Scientist: Our target is the [ribosomal protein bS18]-alanine N-acetyltransferase from Gammaproteobacteria, and the binder is a 94-residue minibinder.

Target sequence: MDESDLDWVMGVETSAYDFPWSHQGFEKALDDGLSYVFCDANQQPLGYACFLSVLDEVHLLNLCIDPKFHRKGVGAKALKALTAHFQSADFAVMFLEVRQSNPAVRLYKKLGFVEDGVRPNYYPVKTLNNAEKTSQREDAILMSCRLD

Starting binder: MTLMEYLRRLFGNRDQEITDLVGRIVNAALSELGLEFEDLAGAENRKRVNAVIFAKVMEEKRAGLSDDRLAKLARFIREFALQVVYDFGGISPP

Folding the sequences together gives this model.
């Protein structure tokens, strides 16, 4: 991922999430150098992922597939490639946090992620009549996958 | 805010001994690189500091820190590194 990807990334991000990252958030993720765009054989972008490294750990901060390409195995294929990449770079584990309601939890379990715990009421929930400051929040599921 | 004030806010009363050890490791890493705590606003500085922190954690292992205490040290350092990204980067999992 580089600066030339950000207009497309922002378009997908705002279409995919109720609480999207800002453009500045992606700019800061580029500075960390662990951000990726997934393309098809024709160089069409399909999705993206952003990571942070800590010690021998890699943390998946954002994984998003353009809604146009959902249910085509793109997320599974991308995550398999990224786990292999970080394993070859001597990382021991991949961590992530995900909304309890996010269907990606099933995908992560199929790919060998295990549930480590829960952060109660961690994520804001968007409703028709409520601001983020309401008592409507959702749990975060903490998951990990060994790479060694 | 100082590094130790930040760590006390982050970890509270969970483990003062490990909190102090995290503080010593992070301060030593900052000092080795000629950086201040506020310089962790820069992603390049975070990468450099995280690499030195990793080396110092491995020194604690070689110096005989128990597996139990090493695991707790690693968890506290992970929480610190993530919270710094959240606070200075303004990003968290969507």
């Amino acid at each position: 991922m580089d600066e030339s990807d950000l207009d497309w990334v922002m378009g997908v991000e705002t279409s995919a999430y109720d609480f999207p990252w800002s453009h500045q958030g992606f700019e800061k993720a580029l500075d960390d150098g662990l951000s990726y765009v997934f393309c098809d054989a024709n160089q069409q972008p399909l999705g993206y992922a952003c990571f942070l490294s800590v010690l021998d750990e890699v943390h998946l901060l954002n994984l998003c597939i353009d809604p146009k390409f959902h249910r085509k195995g793109v997320g599974a294929k991308a995550l398999k490639a990224l786990t292999a990449h970080f394993q070859s770079a001597d990382f021991a584990v991949m961590f992530l946090e995900v909304r309890q309601s996010n269907p990606a939890v099933r995908l992560y379990k199929k790919l060998g992620f295990v549930e480590d715990g829960v952060r109660p009421n961690y994520y804001p929930v968007k409703t028709l009549n409520n601001a983020e400051k309401t008592s409507q929040r959702e749990d975060a599921i903490l998951m990990s996958c060994r790479l060694d | 805010m100082t590094l130790m004030e930040y760590l006390r806010r982050l970890f509270g009363n969970r483990d003062q001994e490990i909190t102090d050890l995290v503080g010593r490791i992070v301060n030593a890493a900052l000092s080795e690189l000629g950086l201040e705590f506020e310089d962790l606003a820069g992603a390049e500085n975070r990468k450099r500091v995280n690499a030195v922190i990793f080396a110092k954690v491995m020194e604690e292992k070689r110096a005989g820190l128990s597996d139990d205490r090493l695991a707790k040290l690693a968890r506290f350092i992970r929480e610190f590194a993530l919270q710094v990204v959240y606070d200075f980067g303004g990003i968290s999992p969507p």

What is the site like?

Colleague: It includes a hydrophobic stretch of the target, Leu52, Val54 and Leu55, followed by acidic Asp56 and Glu57. A helix presents Lys28, Asp31 and Asp32, and a loop offers aromatic Tyr17 and Trp21. All the structures and binding effects here are computed, and would need experiments to confirm them.

Scientist: Let's compare each mutant with the best design so far, the parent. N50G removes a side chain in binder helix 4 that only grazes target Ser53. If I drop it from the panel, would I miss a better binder?

Colleague: No, it is predicted to bind about the same, so the parent stays. Gly50 makes no lasting contact, and the asparagine probably contributes little in this design.

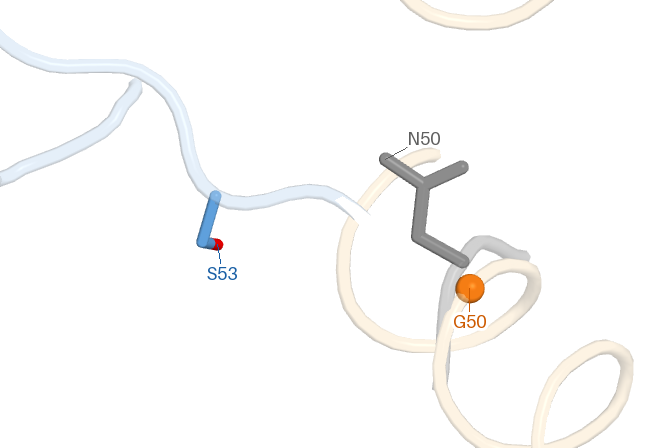
N50G is shown beside target Ser53, with the old side chain in gray, the new residue in orange and target residues in blue. These views use one predicted model apiece and draw its polar contacts as dashes; the text counts only contacts that most of the models share.

Scientist: Binder Arg78, in helix 5, forms a salt bridge with target Glu57 and rests against His59 and Phe95. Does R78M gain or lose affinity?

Colleague: It loses predicted affinity, and no reliable bound arrangement emerges. Methionine is long but uncharged, so losing the pairing with Glu57 is a likely cause.

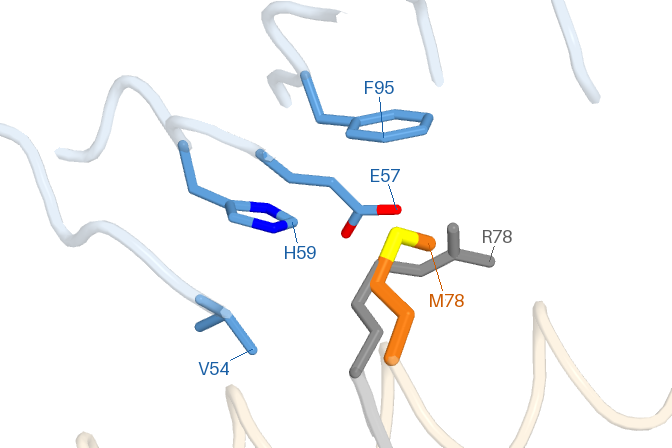
R78M is shown with target Val54, Glu57, His59 and Phe95.

Scientist: At the end of binder helix 5, Phe88 hydrogen-bonds through its backbone to target Lys28. Might F88I be expected to bind more poorly?

Colleague: Yes, poorer binding is expected, and the mutant's placement is uncertain. A backbone bond doesn't explain a side-chain preference, though beta-branched isoleucine may suit this helix end less well.

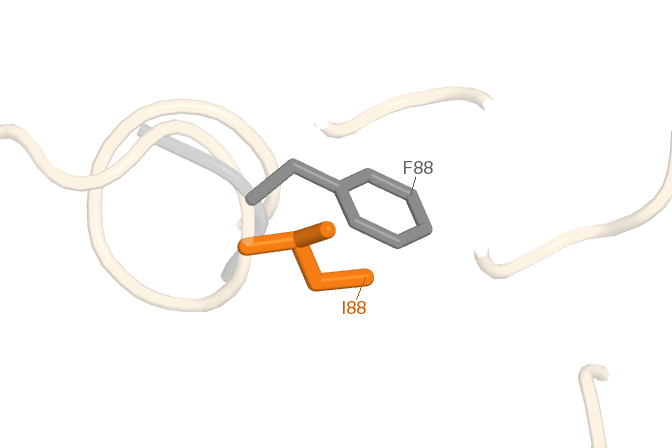
F88I is shown with no target residue near enough to draw.

Scientist: Pro93, in the binder's tail loop, lies against target Leu61 and Tyr123. Would P93R outcompete the parent?

Colleague: No, the prediction is that it would lose, and it cannot be placed with confidence. Proline's compact ring probably steadies the tail and fits these hydrophobic surfaces better than a flexible, charged chain.

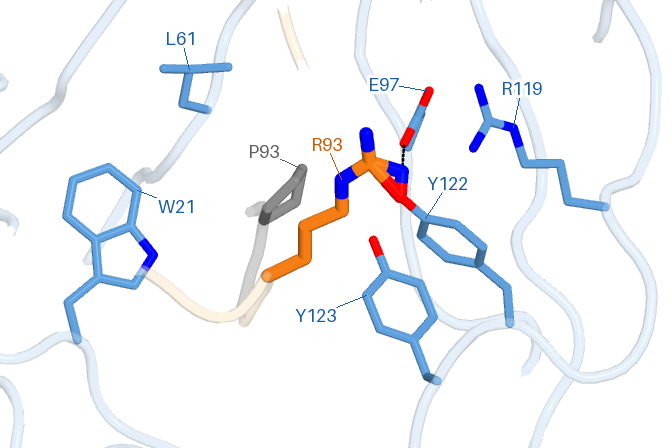
P93R is shown with target Trp21, Leu61, Glu97, Arg119, Tyr122 and Tyr123.

Scientist: Arg46, in binder helix 4, makes a salt bridge with target Asp32. Sort R46E into one of three bins: stronger binder, weaker binder, or no change.

Colleague: Stronger binder, by a large predicted margin, and it becomes the parent. Glu46 just brushes target Leu52. Binder Ala43 moves from target Asp31 to Lys28, while binder Val57 and Pro93 gain contacts with target Leu55 and Tyr122, respectively. Binder Lys47 loses its bond to the target's Asp31 backbone, and binder Arg78 leaves His59. Giving up a salt bridge is no obvious route to a gain, so the benefit may lie in this wider resettling.

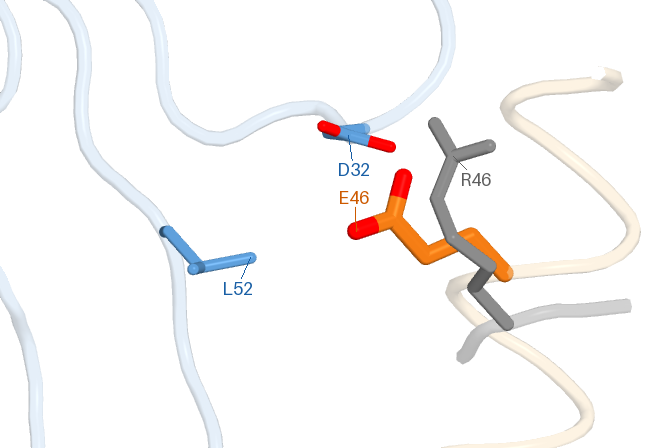
R46E is shown with target Asp32 and Leu52.

Scientist: Gly89, just after binder helix 5, lightly touches target Gly25 and Lys28. I'm tempted to drop G89N. Would that mean missing a better binder?

Colleague: No, drop it from this parent; predicted binding declines sharply. There is no dependable model of the complex, and glycine's faint contacts don't explain so large a loss.

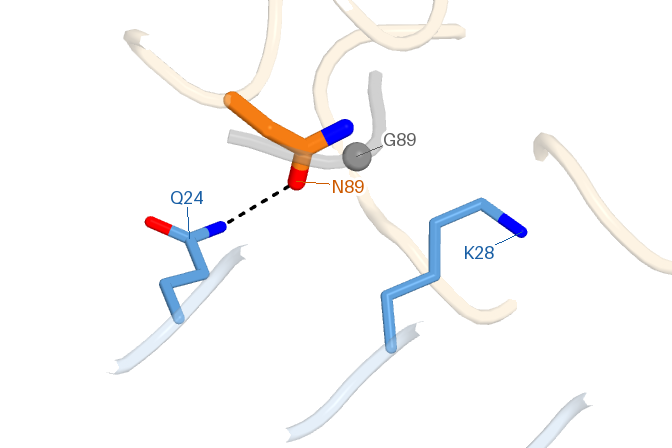
G89N is shown with target Gln24 and Lys28.

Scientist: Ile53, in binder helix 4, hardly reaches target Leu55. Explain whether I53V gains or loses affinity.

Colleague: It gains predicted affinity and is carried forward. Val53 still only skims Leu55, but binder Asn50 now meets target Val54 and hydrogen-bonds to the Leu55 backbone. Binder Ala43 returns from target Lys28 to Asp31, and binder Val57 leaves Leu55. The smaller side chain may let the helix seat better.

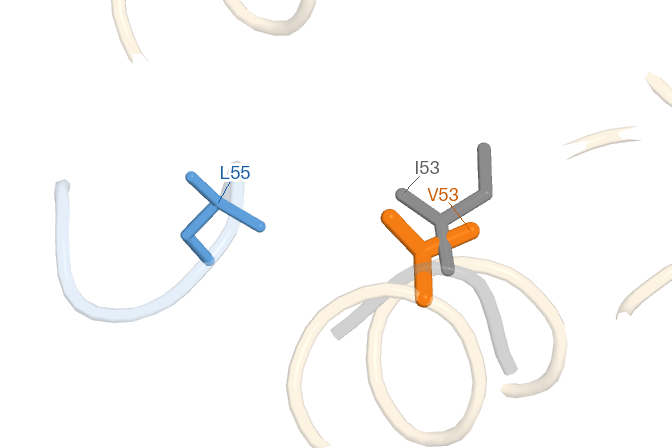
I53V is shown with target Leu55.

Scientist: Ala74, in binder helix 5, makes only glancing contact with target Leu55 and Glu57. Might A74R bind more poorly?

Colleague: No, it is expected to bind better, and becomes the parent. Arg74 lies against Leu55 and forms salt bridges with target Asp56 and Glu57. Arginine seems to suit this patch twice over, with a hydrocarbon stem for the leucine and a positive tip for the acids.

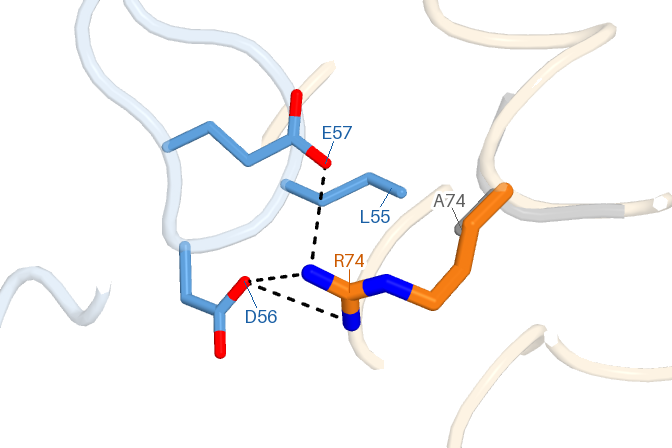
A74R is shown with target Leu55, Asp56 and Glu57.

Scientist: Phe54, in binder helix 4, presses against target Leu55 and Asp56. Would F54D outcompete the parent?

Colleague: No, it is predicted to lose by a wide margin. Asp54 still touches Leu55, and binder Val57 regains that contact, but binder Ile77 loses it and Asn50 lets go of both its partners. Aspartate probably covers the leucine poorly while bringing negative charge toward Asp56.

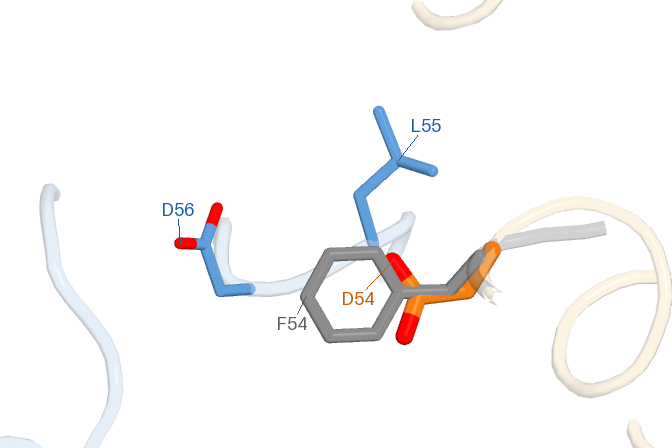
F54D is shown with target Leu55 and Asp56.

Scientist: Pro94, at the tip of the binder's tail, sits against target Tyr17 and Asn62. Where does P94Q belong: stronger, weaker, or no change?

Colleague: Stronger, as modelled, so it is the new parent. Gln94 keeps both contacts, adds target Trp21, and hydrogen-bonds to target Glu13 and the Phe19 backbone. Binder Tyr86 also meets target Leu61. The longer side chain and its amide likely reach polar partners that proline cannot use.

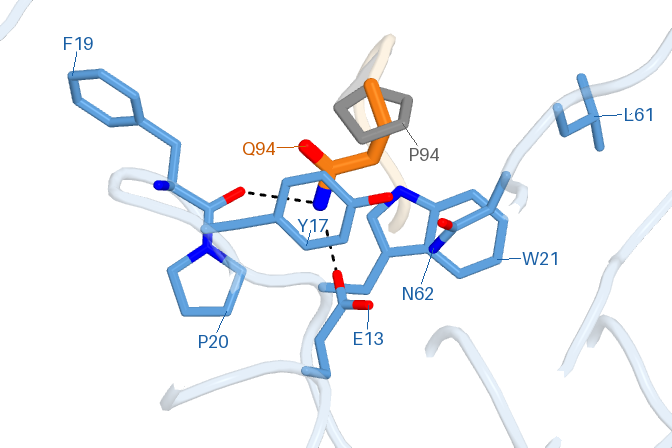
P94Q is shown with target Glu13, Tyr17, Phe19, Trp21 and Asn62 among its neighbors.

Scientist: In this parent, binder Gly89 still only brushes target Gly25 and Lys28. Would I miss a better binder by leaving out G89N here?

Colleague: No, predicted binding is about the same, and glycine stays. Asn89 rests against Lys28 without evident benefit. The same mutation is very costly in the earlier parent, so the intervening mutations may together make this loop more tolerant.

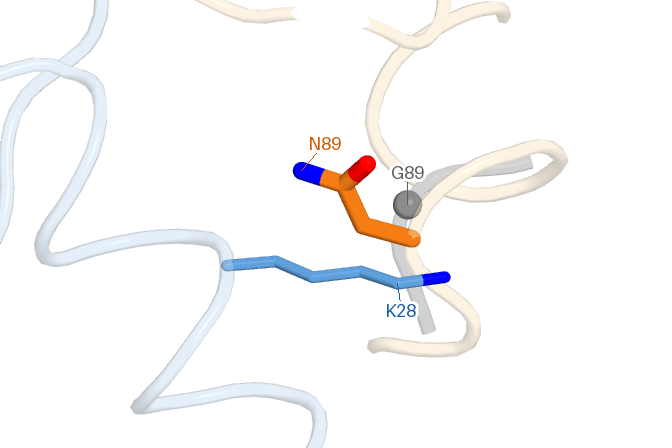
G89N is shown with target Lys28.

Scientist: Binder Arg74 contacts target Leu55 and pairs with Asp56 and Glu57. Does R74L gain or lose affinity?

Colleague: It loses a great deal of predicted affinity. Leu74 holds no steady contact, and the binder shifts. Its Lys47 and Arg78 gain salt bridges with target Asp32 and Asp56, respectively, but its Glu44 nears the like-charged target Asp31, and its Ala43 and Asn50 lose packing. Hydrophobicity alone apparently cannot replace arginine's reach and charge.

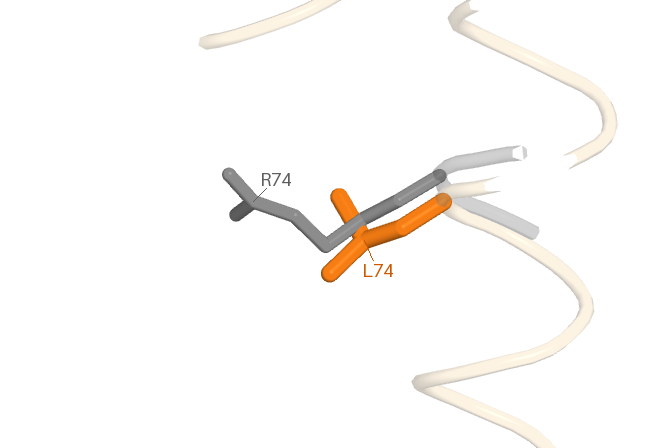
R74L is shown with the old binder laid onto the new pose and no target residue near enough to draw.

Scientist: Ala81, in binder helix 5, sits against target Val54. Might A81M be expected to bind more poorly?

Colleague: No, similar binding is expected, so alanine stays. Met81 keeps the Val54 contact. Binder Leu82, Ile91 and Pro93 gain contacts, but Pro93 leaves target Tyr123, and the binder backbone loses hydrogen bonds to target Lys28 and Ser22. The gains and losses may cancel.

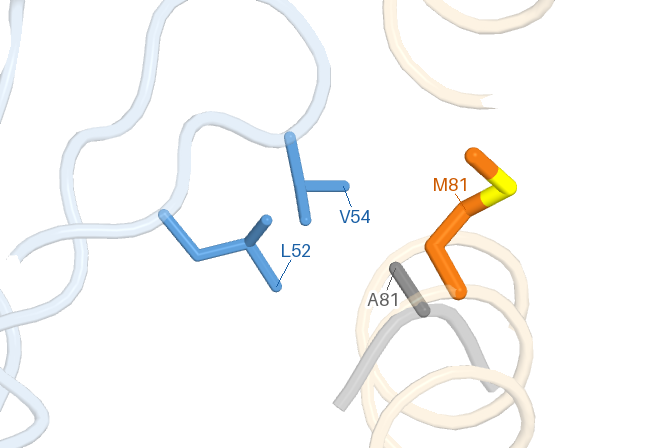
A81M is shown with target Leu52 and Val54.

Scientist: Ile77, also in binder helix 5, leans on target Leu55. Would I77F outcompete the parent?

Colleague: Plausibly not; they are predicted to be evenly matched, and the parent stays. Phe77 also meets Leu55, while binder Tyr86 loses contact with target Leu61. Either hydrophobic side chain seems adequate.

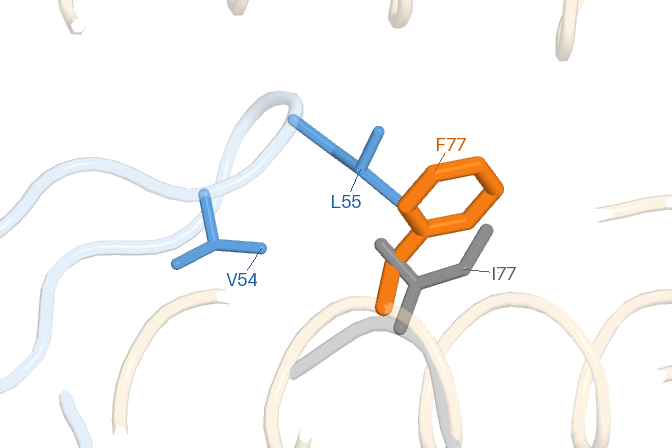
I77F is shown with target Val54 and Leu55.

Scientist: Binder Asn50 now touches target Val54 and hydrogen-bonds to the Leu55 backbone. Sort N50Q: stronger, weaker, or no change.

Colleague: Weaker, in the prediction. Gln50 keeps both interactions and adds a bond to the target's Ser53 backbone. Other contacts appear too, but binder Arg74 comes off target Leu55, and binder Leu82 off target Leu52. The extra length may disturb packing more than the added bonds repay.

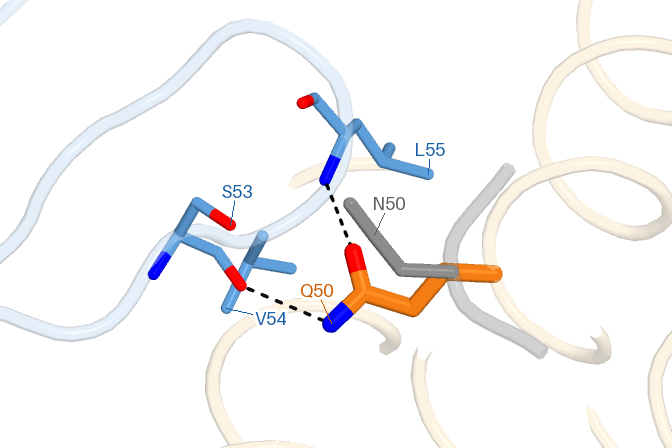
N50Q is shown with target Ser53, Val54 and Leu55.

Scientist: N50W replaces that same asparagine with a bulky aromatic residue. Would dropping it mean missing a better binder?

Colleague: No, drop it; computed binding declines. Trp50 touches target Val54 but lacks the bond to the Leu55 backbone. Although glycine is tolerated in the starting design, asparagine's size and amide seem to matter once this position engages the target.

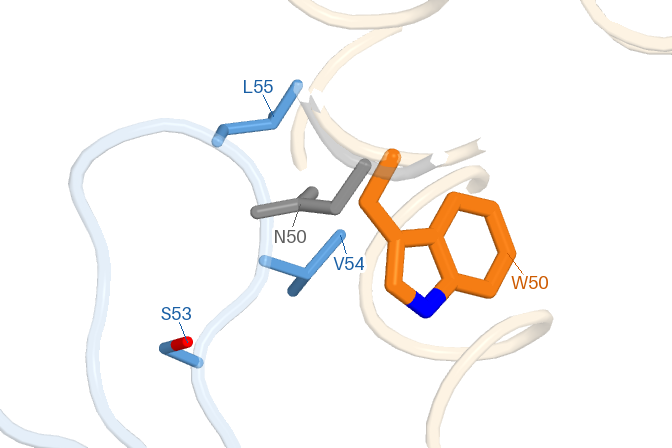
N50W is shown with target Ser53, Val54 and Leu55.

Scientist: Which design comes out best overall?

Colleague: The one carrying R46E, I53V, A74R and P94Q. It is predicted to bind far better than the start, with a confidently modelled interface.

Its sequence: MTLMEYLRRLFGNRDQEITDLVGRIVNAALSELGLEFEDLAGAENEKRVNAVVFAKVMEEKRAGLSDDRLAKLRRFIREFALQVVYDFGGISPQ

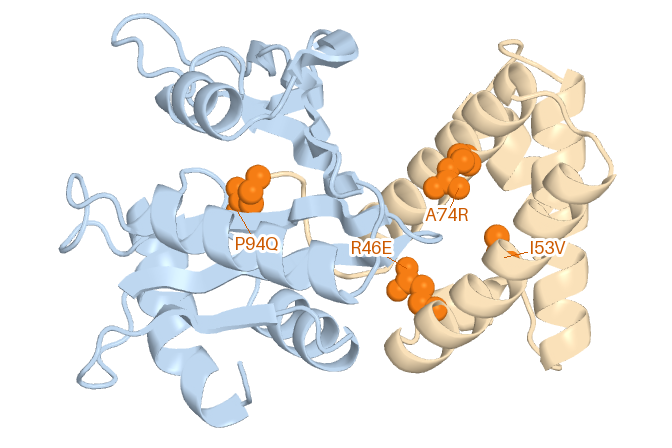
The final complex is shown with the target pale blue, the binder pale orange and side chains that differ from the start as orange spheres.

Scientist: So what does this target want from a binder?

Colleague: The predictions favor long, positive side chains at binder positions 74 and 78, facing the target's acidic Asp56 and Glu57 patch. They favor hydrophobic cover for target Leu55 from binder Phe54 and Ile77, with Asn50 bonding to that leucine's backbone. Binder Ala81, Leu82 and Val85 continue the cover over target Val54 and Leu52, though extra bulk at 77 or 81 brings no gain. In helix 4, valine is preferred to isoleucine at 53, and glutamate to arginine at 46, despite nearby target Asp32.

Toward the binder's tail, they favor Phe88 at the helix end, Pro93 against target Tyr122 and Tyr123, and Gln94 bonding to target Glu13 and the Phe19 backbone. They argue against hydrophobic replacements for Arg74 or Arg78, aspartate at 54, larger residues at 50, isoleucine at 88 and arginine at 93. Glycine is the safer choice at 89, where the predicted effect of asparagine depends on the parent.